# Side-chain swaps in a minibinder against a cyclic nucleotide-binding domain-containing protein

The target was a cyclic nucleotide-binding domain-containing protein from Spirochaetales.

Target sequence: MEHSQEIIDKLVHLEIFSDFNSSNEEHRRLLKEVCQLLEPQSYNSGDVIIKEGDTGDTLYILYEGTVQIRRNTPSNDQFAVVNLTTEQNVFFGEVALIDRDTRSASVIAIENCKVLKLDGSRFKELCDKEPVLGYHVMYRISRRIASALRRSNKEMMTLYEALLDEI

Starting binder sequence: GVEKNIEYLERVIARAAVAAGREGGFVSNDDAVNSDLVIPAILVIYAIRSYMKKHPKLSEETAKLFNKTLRKTAKLLEKFIAEN

All structures and changes in binding described here came from prediction, and none from measurement.

## 1. Position 21

The first round swapped G to S at position 21, in the binder's first helix, where glycine only grazed target R144. The variant's predicted binding underperformed the running best, at this stage the starting design. It could not be placed reliably on the target. Possibly this spot lacked room for a side chain or needed glycine's backbone freedom.

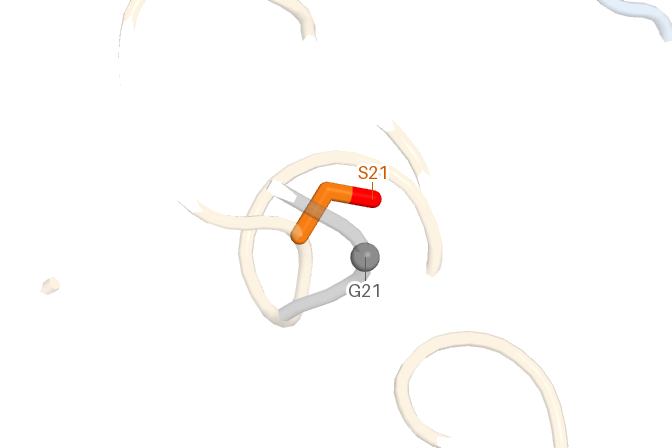
G to S at position 21, with the old residue gray and the new one orange; target residues, otherwise blue, are too distant to be drawn. Throughout, dashed lines are the polar contacts of just the one model drawn; a bond that most other predictions lack is treated as absent in the text.

## 2. Position 45

In the third helix, I to L at position 45 altered a side chain resting against target F79. After the swap, the modelled binder likely bound more loosely. No dependable complex emerged, but since both residues are hydrophobic and equal in size, the position of the branch may have mattered. Isoleucine stayed.

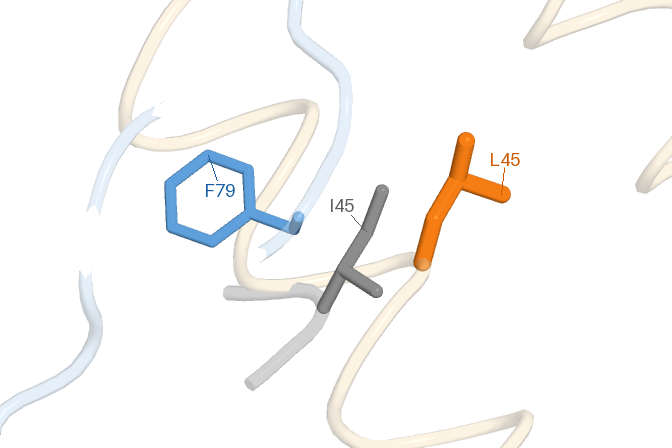
I to L at position 45, beside target F79.

## 3. Positions 22 and 28

Two loop swaps came together: R to D at position 22 and S to F at position 28. Binder R22 had brushed target Q88, while S28 had touched target V95 and hydrogen-bonded to D101. In silico, the variant's affinity declined steeply relative to the running best, and its position on the target was uncertain. Either the charge reversal or the loss of a small hydrogen-bonding residue could have been responsible. Both swaps were dropped.

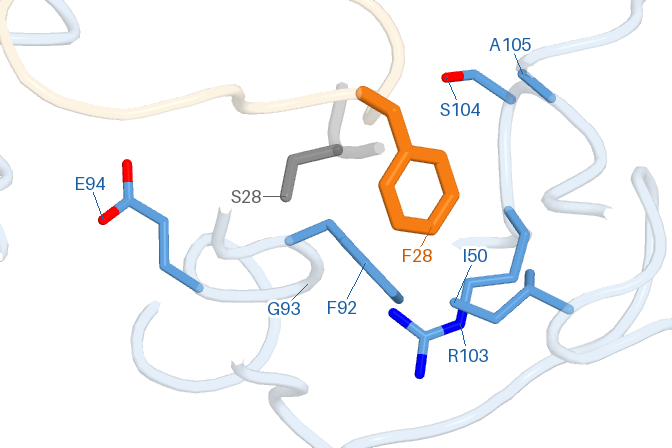
S to F at position 28, among target F92, G93, E94, R103 and S104.

## 4. Position 26

The swap of F to S at position 26 removed a ring that lay against target L84. The prediction flagged it as probably indistinguishable from the running best, and it was set aside. From its loop, the serine touched target N89 and hydrogen-bonded to the backbone of E15, apparently an even trade of hydrophobic contact for polar contact.

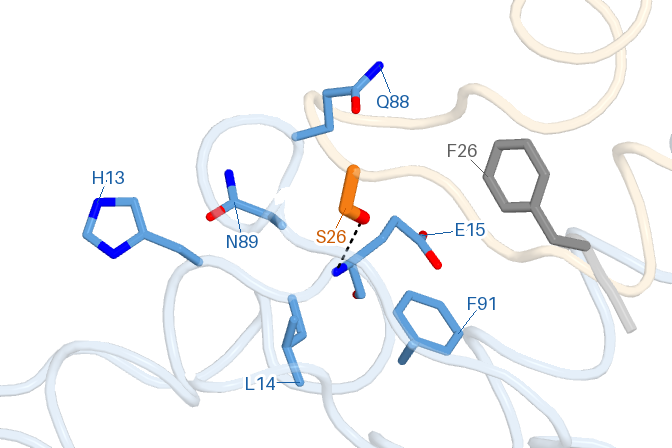
F to S at position 26, with the old binder laid onto the new pose, near target L14, E15, N89 and F91.

## 5. Position 36

In the loop before the third helix, D to P at position 36 replaced a residue that hydrogen-bonded to target S152 and touched M156. Predicted binding after the swap was, tentatively, unchanged. Proline lay against target S152, E155 and M156, perhaps making up for the lost hydrogen bond with broader contact. The starting design remained the running best.

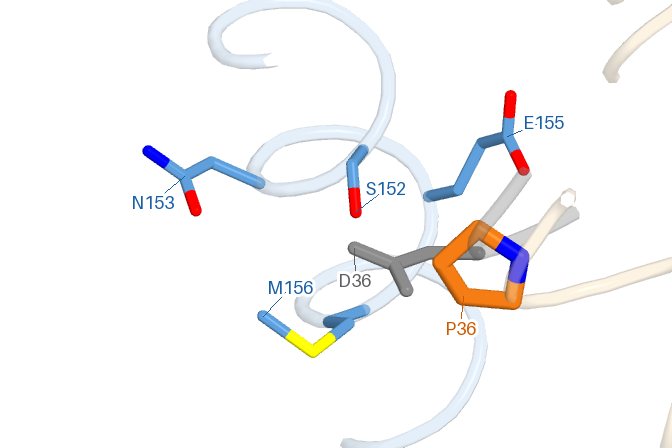
D to P at position 36, facing target S152, N153, E155 and M156.

## 6. Position 46

This round swapped Y to D at position 46, where the third-helix tyrosine leaned on target T73, P74 and S75. Carrying the aspartate, the binder was improved in predicted binding and became the running best.

Binder D46 hydrogen-bonded to target T73 and to both the side chain and backbone of S75. Hydroxyls and backbone amides are good partners for a carboxylate, which plausibly outweighed the like charge of nearby target D77. The binder also shifted, bringing its N29 against target I69 and its S35 into a hydrogen bond with target E155, so the gain may not have been purely local.

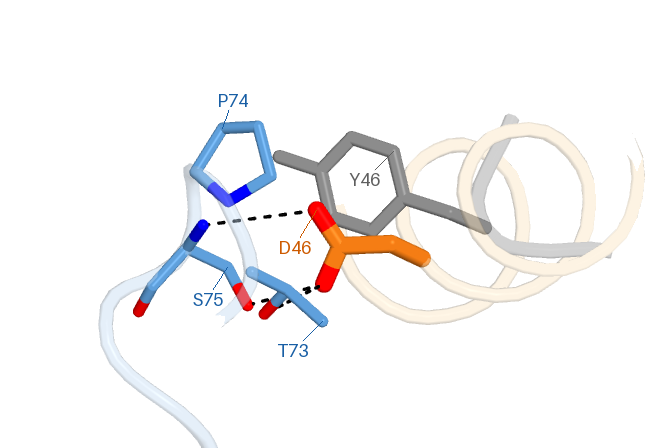
Y to D at position 46, beside target T73, P74 and S75.

## 7. Positions 26 and 36

F to S at position 26 and D to P at position 36 were next combined. In the shifted complex, binder F26 touched target H13, L14, N89 and F91, while D36 hydrogen-bonded to target S152 and, through its backbone, to the similarly charged E155. The variant's predicted binding outperformed the running best, and both swaps were carried forward.

Serine again bonded to the backbone of target E15, and proline again met S152, E155 and M156. The backbones of binder G21 and E23 gained hydrogen bonds to target R144. Removing an acid beside E155 may have helped, but because each swap had been neutral earlier, the benefit could have depended on their pairing or on the D46 background.

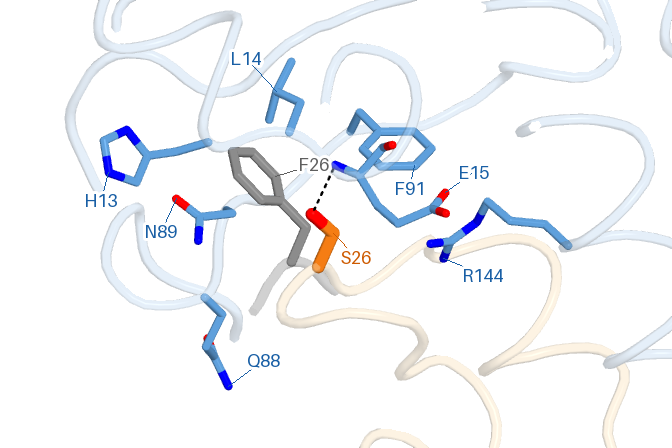
F to S at position 26, among target H13, L14, E15, N89, F91 and R144.

## 8. Position 35

S to N at position 35 lengthened a loop residue that hydrogen-bonded to target E155. After the swap, the modelled binder likely bound as before. Asparagine only skimmed E155, suggesting that the bond contributed little on balance. Serine was retained.

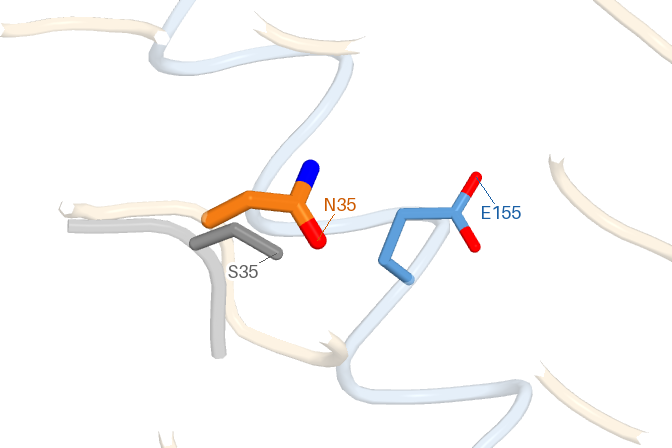
S to N at position 35, near target E155.

## 9. Position 22

R to Q at position 22 removed a positive charge from a loop residue now in glancing contact with target R151. In silico, the variant's affinity was on par with the running best, which stood. Glutamine touched R151 just as lightly, consistent with a peripheral role for either side chain.

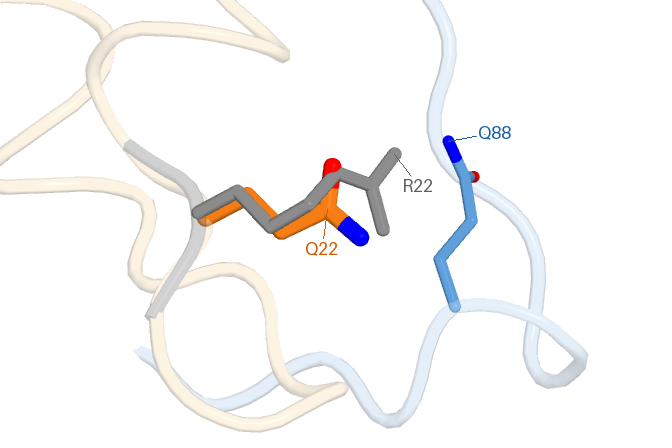
R to Q at position 22, near target Q88.

## 10. Phenylalanine at position 33

In the second helix, V to F at position 33 enlarged a residue that contacted target I69, R71 and A105 and bonded to R71 through its backbone. The prediction flagged the variant as probably no different from the running best. The ring kept I69 and A105 but lost R71, perhaps offset by new hydrogen bonds from binder S26 and S28 to the target backbone at N89 and F91. The swap was not adopted.

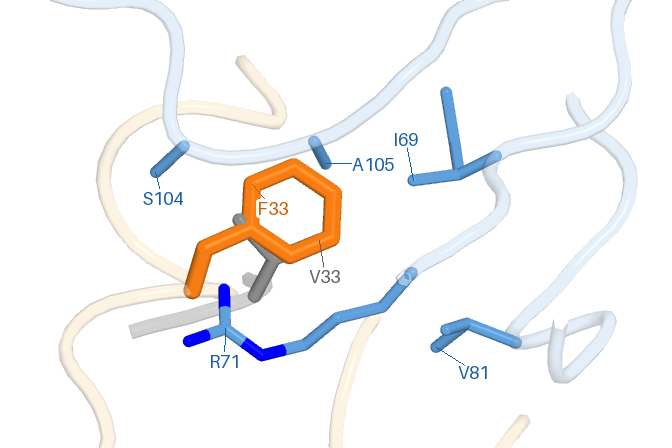
V to F at position 33, among target I69, R71, V81, S104 and A105.

## 11. Isoleucine at position 33

V to I at position 33 added a single carbon to the same valine, beside target I69, R71 and A105. Computed binding after the swap was provisionally unchanged. Isoleucine touched target I69, S104 and A105 and preserved the backbone bond to R71. The site seemed to accept larger hydrophobic groups without rewarding them, and valine stayed.

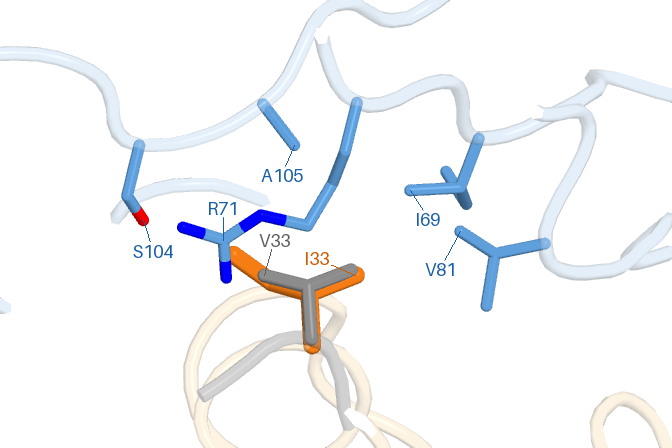
V to I at position 33, among target I69, R71, V81, S104 and A105.

## 12. Position 18

V to L at position 18 changed a first-helix residue at the fringe of target V82, L84 and Q88. Carrying leucine, the binder was unchanged in predicted binding relative to the running best. The longer side chain scarcely reached L84 and Q88, presumably burying little extra surface, and was not kept.

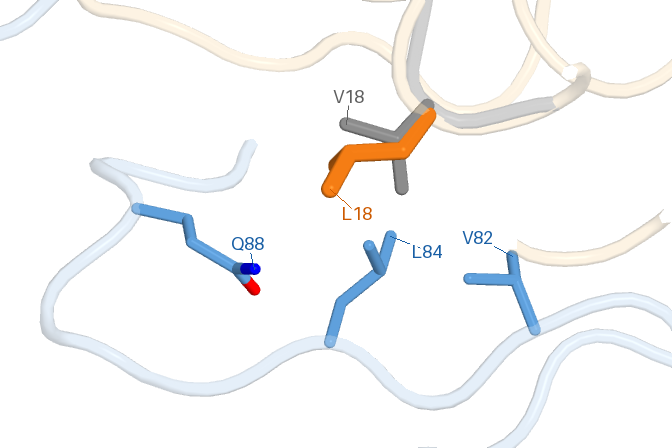
V to L at position 18, near target V82, L84 and Q88.

## 13. Positions 19 and 37

This round paired A to F at position 19 with L to N at position 37. Binder A19, in the first helix, had no lasting target contact. L37, in the third, lay against target E155 and L159 and made a backbone hydrogen bond to E155. The variant's predicted binding underperformed the running best, and it was discarded.

Asparagine hydrogen-bonded to target E155 but gave up L159, while phenylalanine found no consistent partner. Lost hydrophobic contact was a plausible cause, although the two swaps were not tested separately.

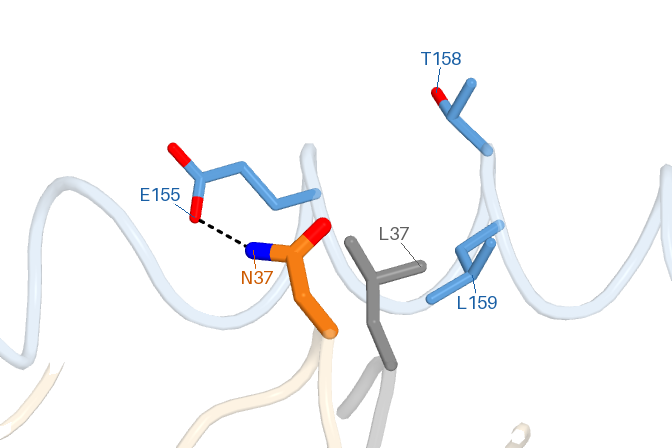
L to N at position 37, facing target E155, T158 and L159.

## 14. Position 29

N to V at position 29 replaced a polar second-helix residue that sat against target I69 and F92. After the swap, the modelled binder likely bound tighter, and it became the running best. Valine kept both contacts, and its backbone gained a hydrogen bond with that of target F91. A compact nonpolar group probably suited these hydrophobic neighbours better than an amide, which is costly to remove from water, and may have let the two backbones settle together.

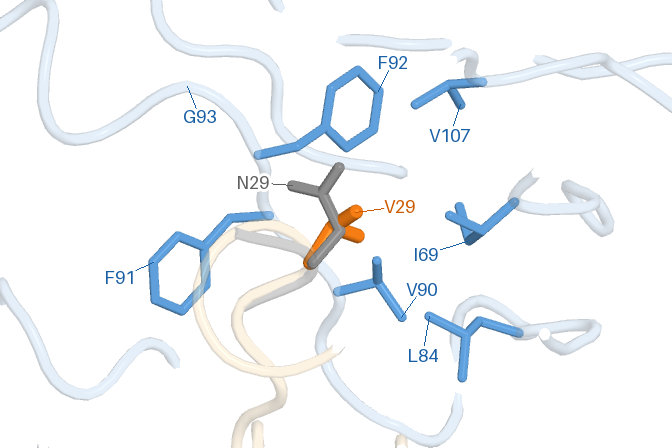
N to V at position 29, among target I69, L84, V90, F91 and F92.

## 15. Positions 28 and 80

S to H at position 28 was combined with F to H at position 80. Binder S28 now touched target F91 and hydrogen-bonded to E94 and R144, while F80, in the fourth helix, rested on target R151 and E155. The prediction flagged the pair as probably indistinguishable from the running best, and neither was kept.

Binder H28 preserved both hydrogen bonds, and H80 traded contact with target R151 for a bond to E155. In this background, position 28 apparently had room for a ring that could take over serine's polar role.

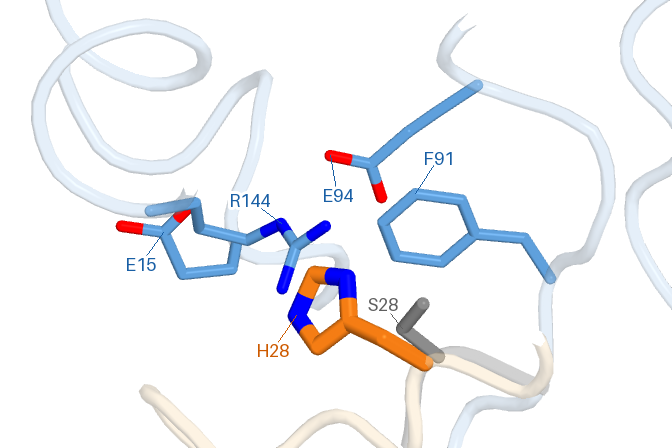
S to H at position 28, among target E15, F91, E94 and R144.

## 16. Positions 27 and 36

V to T at position 27 accompanied P to H at position 36, both in loops. Binder V27 paired its backbone with those of target Q88, N89 and F91, and P36 contacted target S152, E155 and M156. Predicted binding after the swaps was, tentatively, unchanged, and the running best stood.

Threonine, branched like valine, kept the pairing and added a bond to the backbone of target Q88. Histidine hydrogen-bonded to target S152 but left M156. Gains and losses may have cancelled.

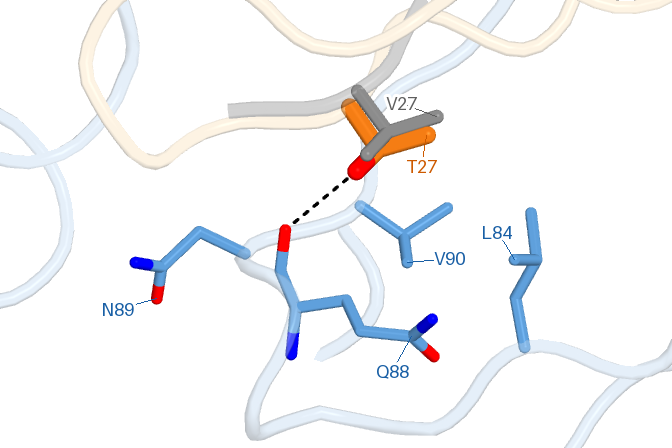
V to T at position 27, alongside target L84, Q88, N89 and V90.

## 17. Positions 10 and 42

E to W at position 10 and I to L at position 42 altered residues of the first and third helices that both touched target F79. In silico, the variant's affinity declined relative to the running best, and it was dropped.

Tryptophan instead contacted target A80 and hydrogen-bonded to its backbone. Leucine stayed on F79, but binder I13 lost that contact as D46 gained it. A disturbed fit around the ring was a likely cause, attributable to neither swap alone.

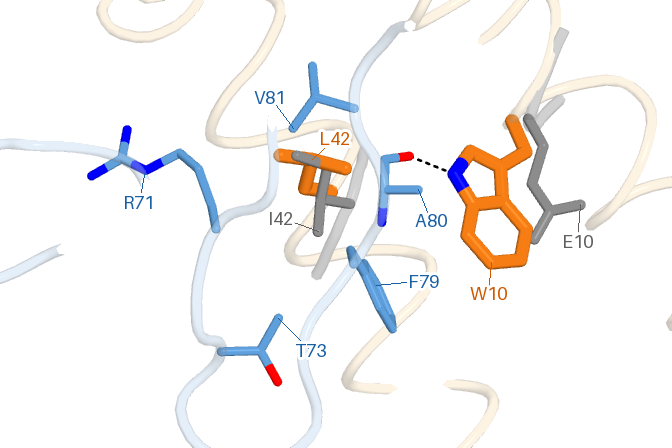
E to W at position 10 and I to L at position 42, around target R71, T73, F79, A80 and V81.

## The best design and what the target favors

The best design overall came from round 14 and was predicted to bind far better than the start. It carried F to S at position 26, N to V at position 29, D to P at position 36 and Y to D at position 46, and its interface was modelled with confidence.

Final binder sequence: GVEKNIEYLERVIARAAVAAGREGGSVSVDDAVNSPLVIPAILVIDAIRSYMKKHPKLSEETAKLFNKTLRKTAKLLEKFIAEN

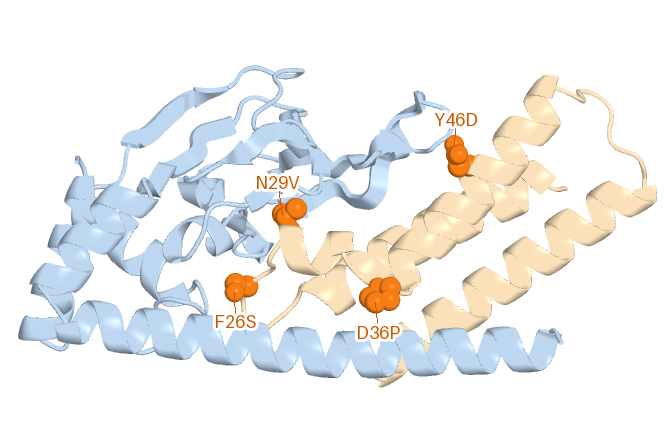
The whole final complex, with the target pale blue, the binder pale orange and the side chains that differ from the start as orange spheres.

The predictions most clearly favored two features, each isolated by a single swap: an aspartate at binder position 46 to accept hydrogen bonds from target T73 and S75, and a compact hydrophobic residue at 29 against target I69 and F92. With D46 present, they also favored serine at 26, by the backbone of target E15, together with proline at 36, against target S152, E155 and M156.

Much of the remaining modelled interface rested on backbone pairing between binder position 27 and target Q88, N89 and F91, a hydrogen-bonding side chain at 28 for target E94 and R144, a hydrophobic one at 33 by target A105, and leucine at 37 against target L159. Binder E10, I13, I42 and I45 surrounded target F79.

The predictions argued against serine in place of binder G21 and against reshaping the cluster around target F79, even by leucine at 45. Less certainly, because these swaps came in pairs, they disfavored aspartate at 22 with phenylalanine at 28, and phenylalanine at 19 with asparagine at 37. Extra hydrophobic bulk at binder positions 18 and 33 brought no predicted gain.